# Reshaping a nanobody against an HxlR-family regulator

A surface that mixes acids, bases and amides is a demanding place to bind. Polar groups that give up water need new partners, and a charge that suits one neighbor may repel the next. Such a surface was the site here, on an HxlR-family transcriptional regulator from Negativicutes, and the binder was a 118-residue nanobody.

Target sequence, possibly one domain of the protein: MIHFDGKTYDCPFDCFLAVLKGKWRTDLLLALSAHPCHFRELQRTLPGISAKVLTENLRILERNHLMERREQDVPSGMVEYRLSPEGKQLVQVMEQINQWVERCLG

Starting nanobody: QVQLQESGGGLVQPGGSLRLSCIASGRTFSIFSMGWFRQVPGKERTFVSGINWGLGPTYYVNSVKGRFTISRDRAKNTVYLQMNSLKPEDTAVYYCAAYLIDESDPYWGQGTQVTVSS

Here is the predicted structure of the unmutated complex.
Amino acid sequence: MIHFDGKTYDCPFDCFLAVLKGKWRTDLLLALSAHPCHFRELQRTLPGISAKVLTENLRILERNHLMERREQDVPSGMVEYRLSPEGKQLVQVMEQINQWVERCLG
Amino acid sequence: QVQLQESGGGLVQPGGSLRLSCIASGRTFSIFSMGWFRQVPGKERTFVSGINWGLGPTYYVNSVKGRFTISRDRAKNTVYLQMNSLKPEDTAVYYCAAYLIDESDPYWGQGTQVTVSS
Repeated sequence: MIHFDGKTYDCPFDCFLAVLKGKWRTDLLLALSAHPCHFRELQRTLPGISAKVLTENLRILERNHLMERREQDVPSGMVEYRLSPEGKQLVQVMEQINQWVERCLG
Repeated sequence: QVQLQESGGGLVQPGGSLRLSCIASGRTFSIFSMGWFRQVPGKERTFVSGINWGLGPTYYVNSVKGRFTISRDRAKNTVYLQMNSLKPEDTAVYYCAAYLIDESDPYWGQGTQVTVSS
């Protein structure tokens, strides 16, 4: 049994699709794959995302151990977001899927 | 552990070009991404460009798009930053960063100075 975001899945691939479901989830993961970001950097990278929606997506990633928050000795509002090791592995899988799609369906 | 050594910085006139290099050693098979940051005295280090090590997507801050090109040579464990059409506002210390797949914190080089002035 596999758990993600409060739901249980029998099929691992169905869970994988659920992880990537939503308008912003994949773009957020890819934005974090280049370097750790502050909240405002992510908003600029994802044009049109509201602060509420960005916050919700970041929380989902954190709860499911795909992203980490860093609250070092920084000014107020300067939380840093970065992919966990598990999140990085997920992005590597996403990139391989992208290559397959470009080669076979593009 | 990963050690990073930058090179290629210097003094150049506006409109000129420089090519930065960063050689990684140590646990290089674990590299997930590498990139370049820059820092102006009195300000935080900021992202310039990054490259995903495996499949190669590249990223640039808007102010350098079209002028800077990041590339990598995985056989030499080296990332490059070709900087064209340099402007005085590009003056900074440029730092190489490497992010490993199994660690959250990056490794940093010692930095290389880039100065653009007439």

All structures and binding effects described here were predicted by computation, and none was measured. Numbering is sequential along each chain, with no antibody scheme applied. At each step, a script made substitutions in the current lead, the best design up to that point.

## Step 1: F to W at position 32, I to L at 101, S to R at 104

Binder F32, in CDR1, packed against target S33, L83, K88, V91 and Q92. In CDR3, I101 lay against target K88, Q89 and Q92, while S104 hydrogen-bonded to target E68 and, through backbone, to R82.

Adding these substitutions was predicted to weaken binding. The variant could not be placed reliably on the target, and no single change could be blamed. The starting design remained the current lead.

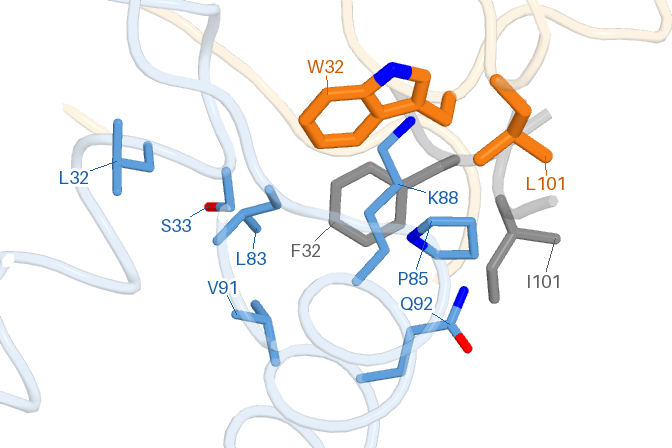
F to W at position 32 and I to L at 101 near target S33, K88 and Q92, with old side chains gray, new ones orange and target residues blue. Only one of the repeated predictions is pictured each time, with dashes for its possible hydrogen bonds; the text follows the consensus of the predictions, so the two can differ.

## Step 2: G to R at position 54, L to N at 55, S to T at 104

In CDR2, binder G54 had no steady contact and L55 rested on target E95 and Q99. S104 had its bonds to target E68 and R82.

This combination favored binding in the prediction and became the current lead. R54 grazed target Q92 and Q96, and N55 kept leucine's partners. T104 retained the E68 hydrogen bond and packed against E68, R70 and R82, though the backbone bond disappeared, as did binder Y99's contact with target H35. Threonine's extra methyl may have improved the fit, but the credit belonged to the group.

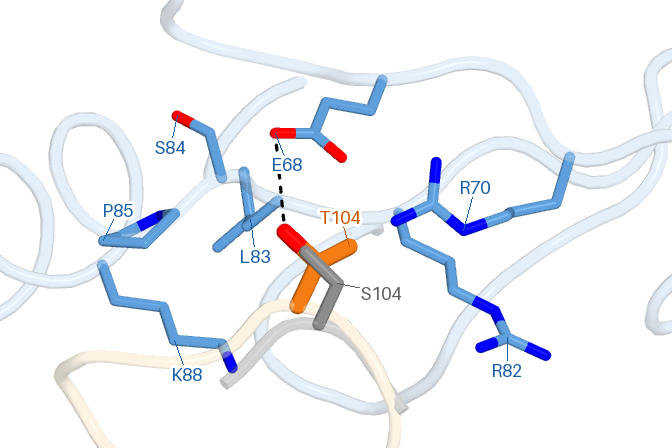
S to T at position 104, with target E68, R70 and R82.

## Step 3: Y to W at position 59

Binder Y59, in CDR2, leaned on target A34.

Benchmarked against the current lead, the tryptophan variant ranked about equally for predicted binding and was set aside. W59 also leaned on A34, while binder N55 lost touch with target Q99. A small alanine probably offered little extra surface for a larger ring.

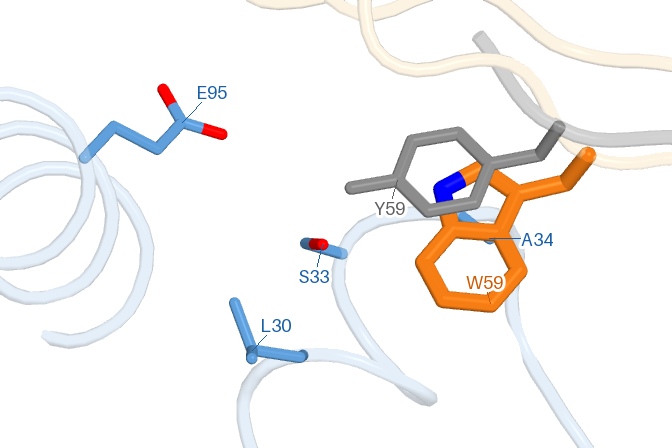
Y to W at position 59, with target S33 and A34.

## Step 4: T to D at position 104

Binder T104 hydrogen-bonded to target E68 and packed against E68, R70 and R82.

With aspartate there, computed binding deteriorated sharply, and no dependable pose emerged. Despite the nearby arginines, replacing a hydroxyl with a carboxylate probably exchanged a hydrogen bond for repulsion from E68. T104 stayed.

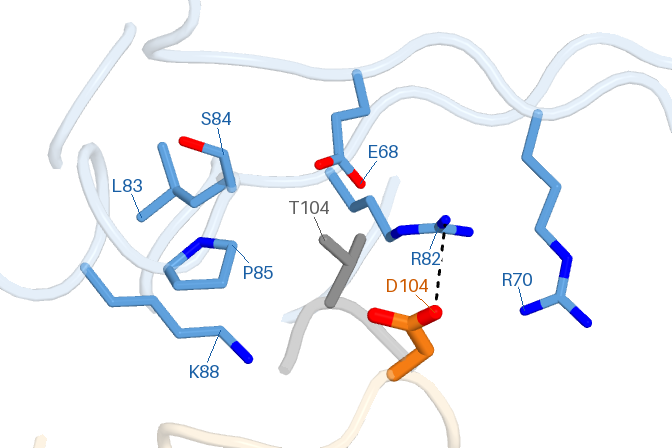
T to D at position 104, with target E68, R70 and R82.

## Step 5: N to D at position 52

Binder N52, in CDR2, only brushed target S33 and E95.

Introducing aspartate was expected to make binding far weaker, so N52 was kept. The variant's placement was uncertain. Since the two side chains are nearly the same shape, negative charge beside E95 was the likely problem.

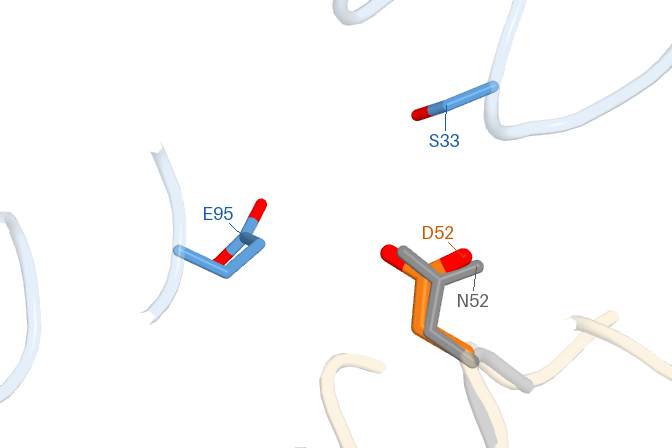
N to D at position 52, laid onto the earlier design's pose, with target S33 and E95.

## Step 6: D to N at position 102

Binder D102, in CDR3, made glancing contact with target P85.

Asparagine disfavored binding in the model and was dropped. N102 skimmed P85 and Q89, which did not explain the decline. The charge may have acted at longer range or helped shape the loop.

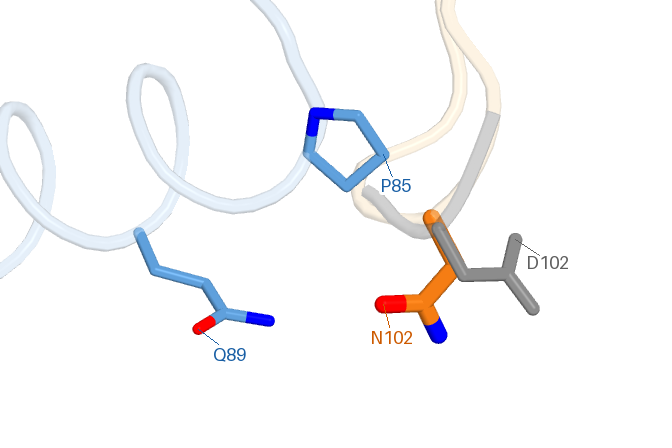
D to N at position 102, with target P85 and Q89.

## Step 7: I to F at position 101

Binder I101 lay against K88, Q89 and Q92 on a target helix.

The phenylalanine variant ranked below the current lead for predicted binding and had no trustworthy pose. Lysine and glutamine carry nonpolar stems, which a compact, branched side chain may have fitted better than a rigid ring. I101 remained.

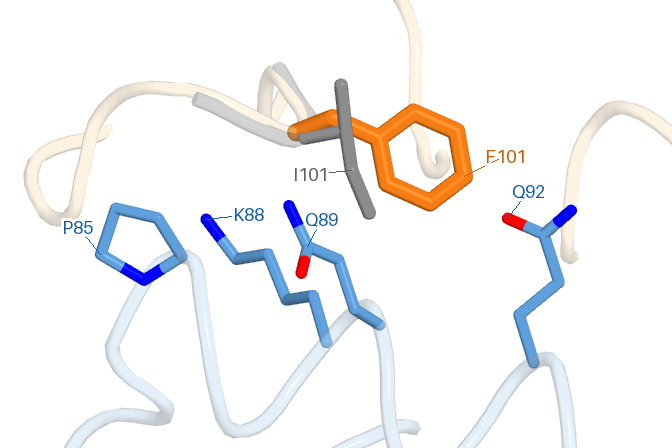
I to F at position 101, with target K88, Q89 and Q92.

## Step 8: P to V at position 57

Binder P57, in CDR2, just reached target E95.

Relative to the current lead, modelled binding improved, and this variant took its place. V57 had no steady contact, while binder F32 lost target V91 and binder N55 lost target Q99. The contacts did not account for the gain, though removing proline's backbone constraint may have let CDR2 settle differently.

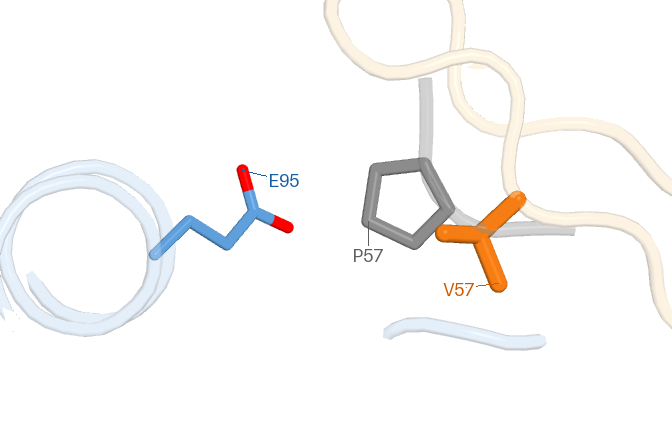
P to V at position 57, with target E95.

## Step 9: I to L at position 101, T to D at 104, D to E at 105

Binder I101 still met target K88, Q89 and Q92, and T104 bonded to target E68 and packed on E68 and R82. D105 formed salt bridges with target R70 and R82.

Adding all three was predicted to weaken binding greatly, and they were discarded. No reliable pose was found. Aspartate at 104 had been damaging alone and may have sufficed here, leaving the other two effects unknown.

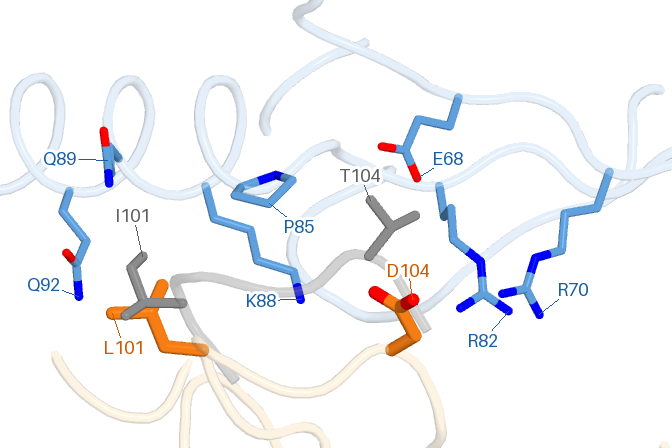
T to D at position 104 and I to L at 101, with target E68, R82, K88 and Q92.

## Step 10: D to N at position 105

Binder D105 paired with R70 and R82 on the target's strands.

The neutral amide strongly disfavored predicted binding, so D105 stayed. N105 managed a hydrogen bond to R82, but both salt bridges were gone. With size almost unchanged, the result pointed to a need for negative charge.

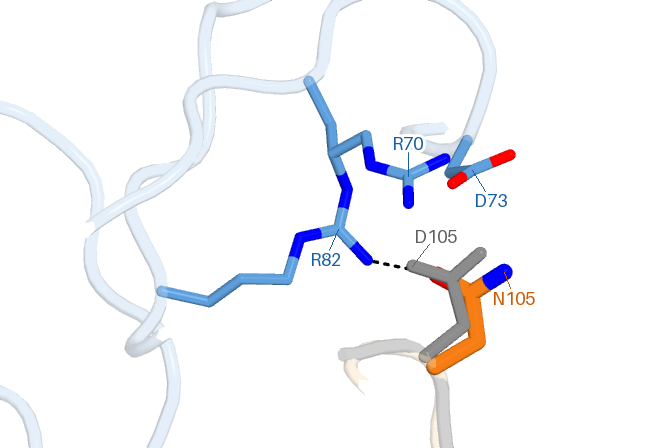
D to N at position 105, with target R70, D73 and R82.

## Step 11: R to V at position 54

In the current lead, binder R54 now hydrogen-bonded to target Q92 and packed against it.

The valine variant ranked far lower for computed binding and was not kept. V54 made no lasting contact, presumably because it had neither arginine's reach nor its hydrogen-bond donors.

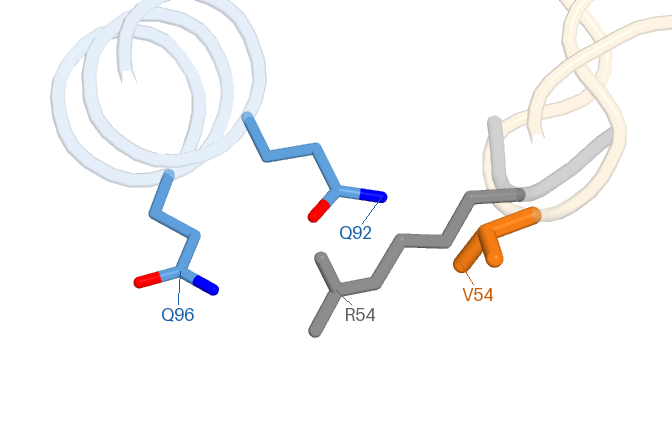
R to V at position 54, with target Q92 and Q96.

## Step 12: N to G at position 52

Binder N52 had by now formed a hydrogen bond with target E95.

With glycine, predicted binding deteriorated, and N52 was retained. G52 made no steady contact, although binder N55 gained packing on E95. Together with step 5, this suggested that E95 favored a donor: glycine removed the amide, and aspartate replaced it with a like charge.

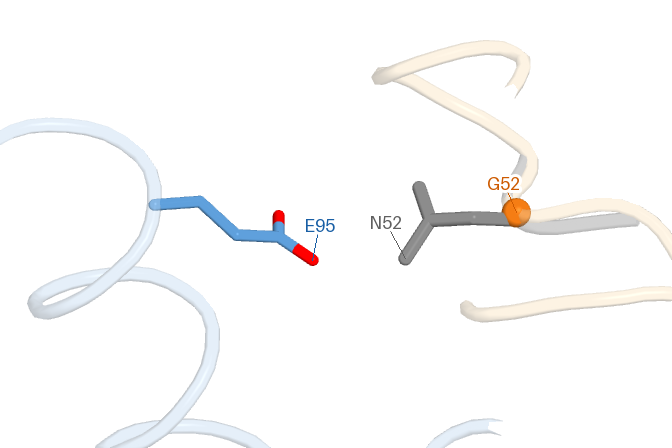
N to G at position 52, with target E95.

## Step 13: N to G at position 55

Binder N55 also hydrogen-bonded to target E95.

Putting glycine here was expected to make binding much weaker, so N55 stayed. G55 only grazed E95 and Q99. Binder F32 regained target V91 and binder Y59 bonded to target S33, without making up the loss. The missing side chain, a floppier loop, or both could have been responsible.

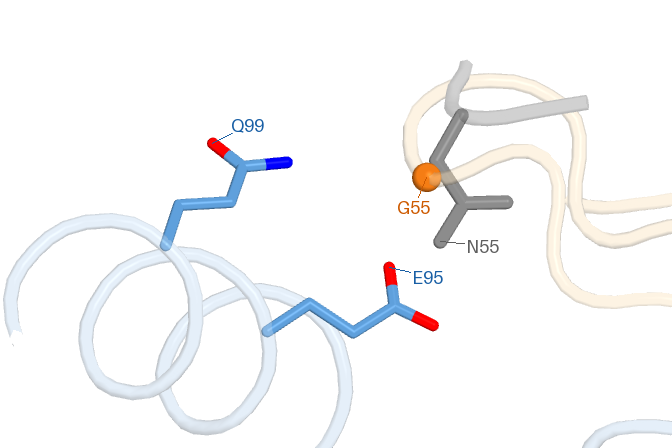
N to G at position 55, with target E95 and Q99.

## Step 14: S to G at position 33

The binder's own S33, in CDR1, had no steady contact with the target.

Glycine favored binding in the prediction, giving a new current lead. G33 made no steady contact either, but binder P106 now packed against target R82. The benefit was probably indirect, perhaps through a small shift in how the loops sat together.

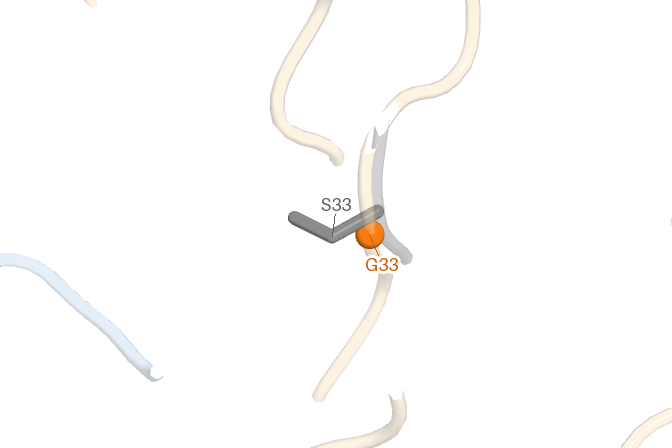
S to G at position 33, with no target residue close enough to draw.

## Step 15: I to L at position 101, T to D at 104, D to E at 105

The substitutions of step 9 were applied to the new lead. Binder I101 still touched target K88, Q89 and Q92, T104 touched E68 and R82, and D105 bridged R70 and R82.

The variant ranked far lower for predicted binding, again without a credible pose, and was dropped. Glycine at 33 had apparently done nothing to relieve the suspected repulsion from target E68.

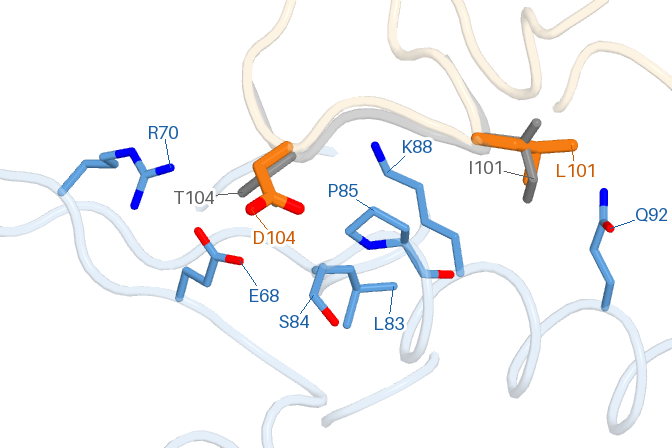
T to D at position 104 and I to L at 101, laid onto the earlier design's pose, with target E68, R70 and K88.

## Step 16: T to A at position 58

Binder T58, in CDR2, made no persistent contact with the target.

With alanine, computed binding was essentially unchanged, and the current lead stood. A58 was equally uninvolved, suggesting that this side chain contributed little.

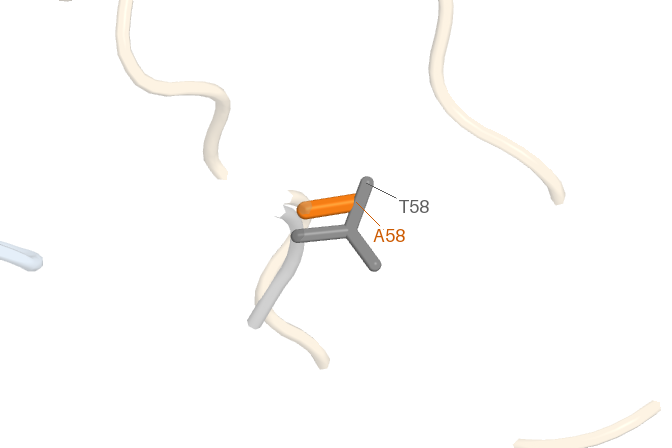
T to A at position 58, with no target residue close enough to draw.

## Step 17: F to W at position 32

Binder F32 packed against target S33, K88 and Q92.

Adding tryptophan alone was predicted to make binding far weaker, so F32 remained. The variant had no well-defined pose. Unlike position 59, this spot probably lacked room for a larger ring, which may also have contributed in step 1.

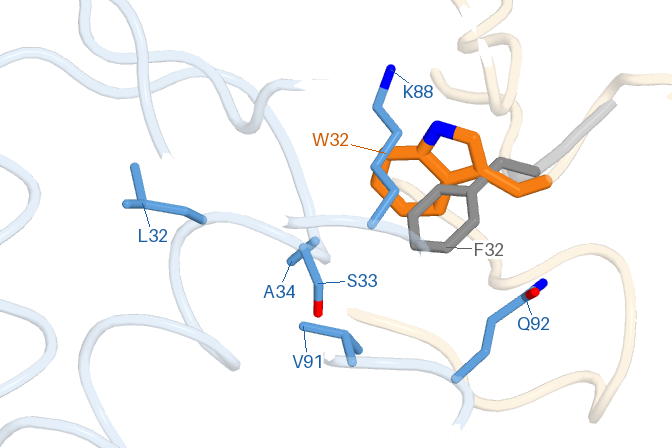
F to W at position 32, laid onto the earlier design's pose, with target S33, K88 and Q92.

## Step 18: F to D at position 32, L to E at 100, T to D at 104

Binder F32 rested on target S33, K88 and Q92. L100, in CDR3, made a backbone hydrogen bond to target K88, and T104 met target E68 and R82.

These three acids strongly disfavored modelled binding and were not kept. The variant could not be positioned reliably. Losing aromatic packing may have compounded the trouble at 104, but the effects could not be separated.

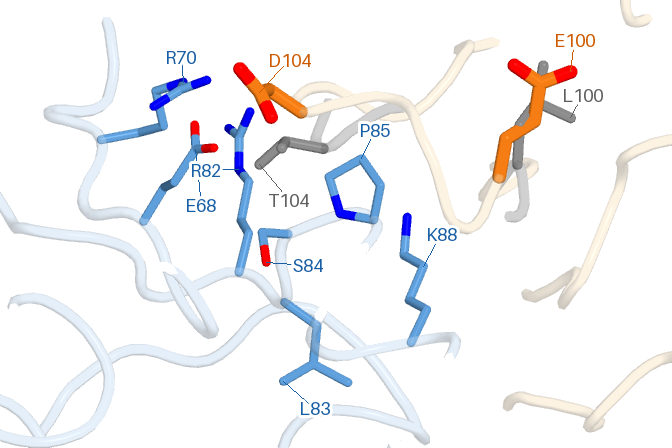
T to D at position 104 and L to E at 100, laid onto the earlier design's pose, with target E68, R82 and K88.

## The resulting design

The best design came from step 14. It carried S to G at position 33, G to R at 54, L to N at 55, P to V at 57 and S to T at 104. Its predicted binding ranked far above the start, and its interface was modelled with confidence.

Final nanobody: QVQLQESGGGLVQPGGSLRLSCIASGRTFSIFGMGWFRQVPGKERTFVSGINWRNGVTYYVNSVKGRFTISRDRAKNTVYLQMNSLKPEDTAVYYCAAYLIDETDPYWGQGTQVTVSS

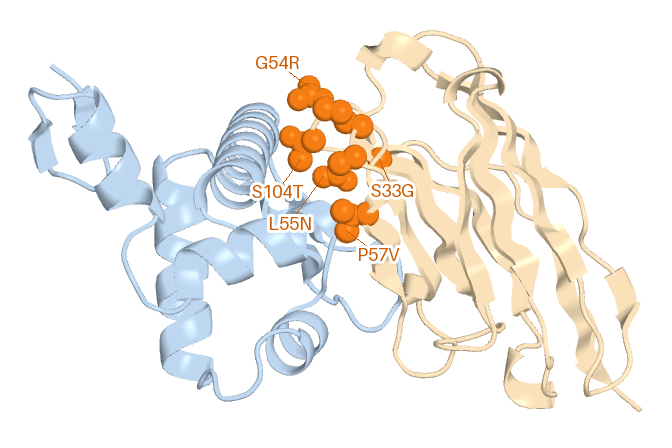
The whole final complex, with the target pale blue, the binder pale orange and side chains that differ from the start as orange spheres.

## What this target wants from a binder

On the target's strands, the predictions favored a precise pairing: an acid at binder position 105 for R70 and R82, and a small, neutral hydroxyl at 104 for E68.

Along the target helix, they favored binder F32 and I101 for packing around K88 and Q92, with backbone bonds from binder L100 and E103 to K88. Hydrogen-bond donors suited the rest of it, with binder R54 reaching Q92 and N52 reaching E95. Elsewhere, binder Y59, Y99 and framework F47 covered target A34 to P36, framework E44 met target M78, and binder P106 met target R82.

The predictions also preferred G33, V57, D102 and N55 over glycine, although none of these held a firm contact in the final model. They argued against acids at 52 or 104, larger rings at 32 or 101, neutralizing 105, and trimming the side chains at 52, 54 or 55.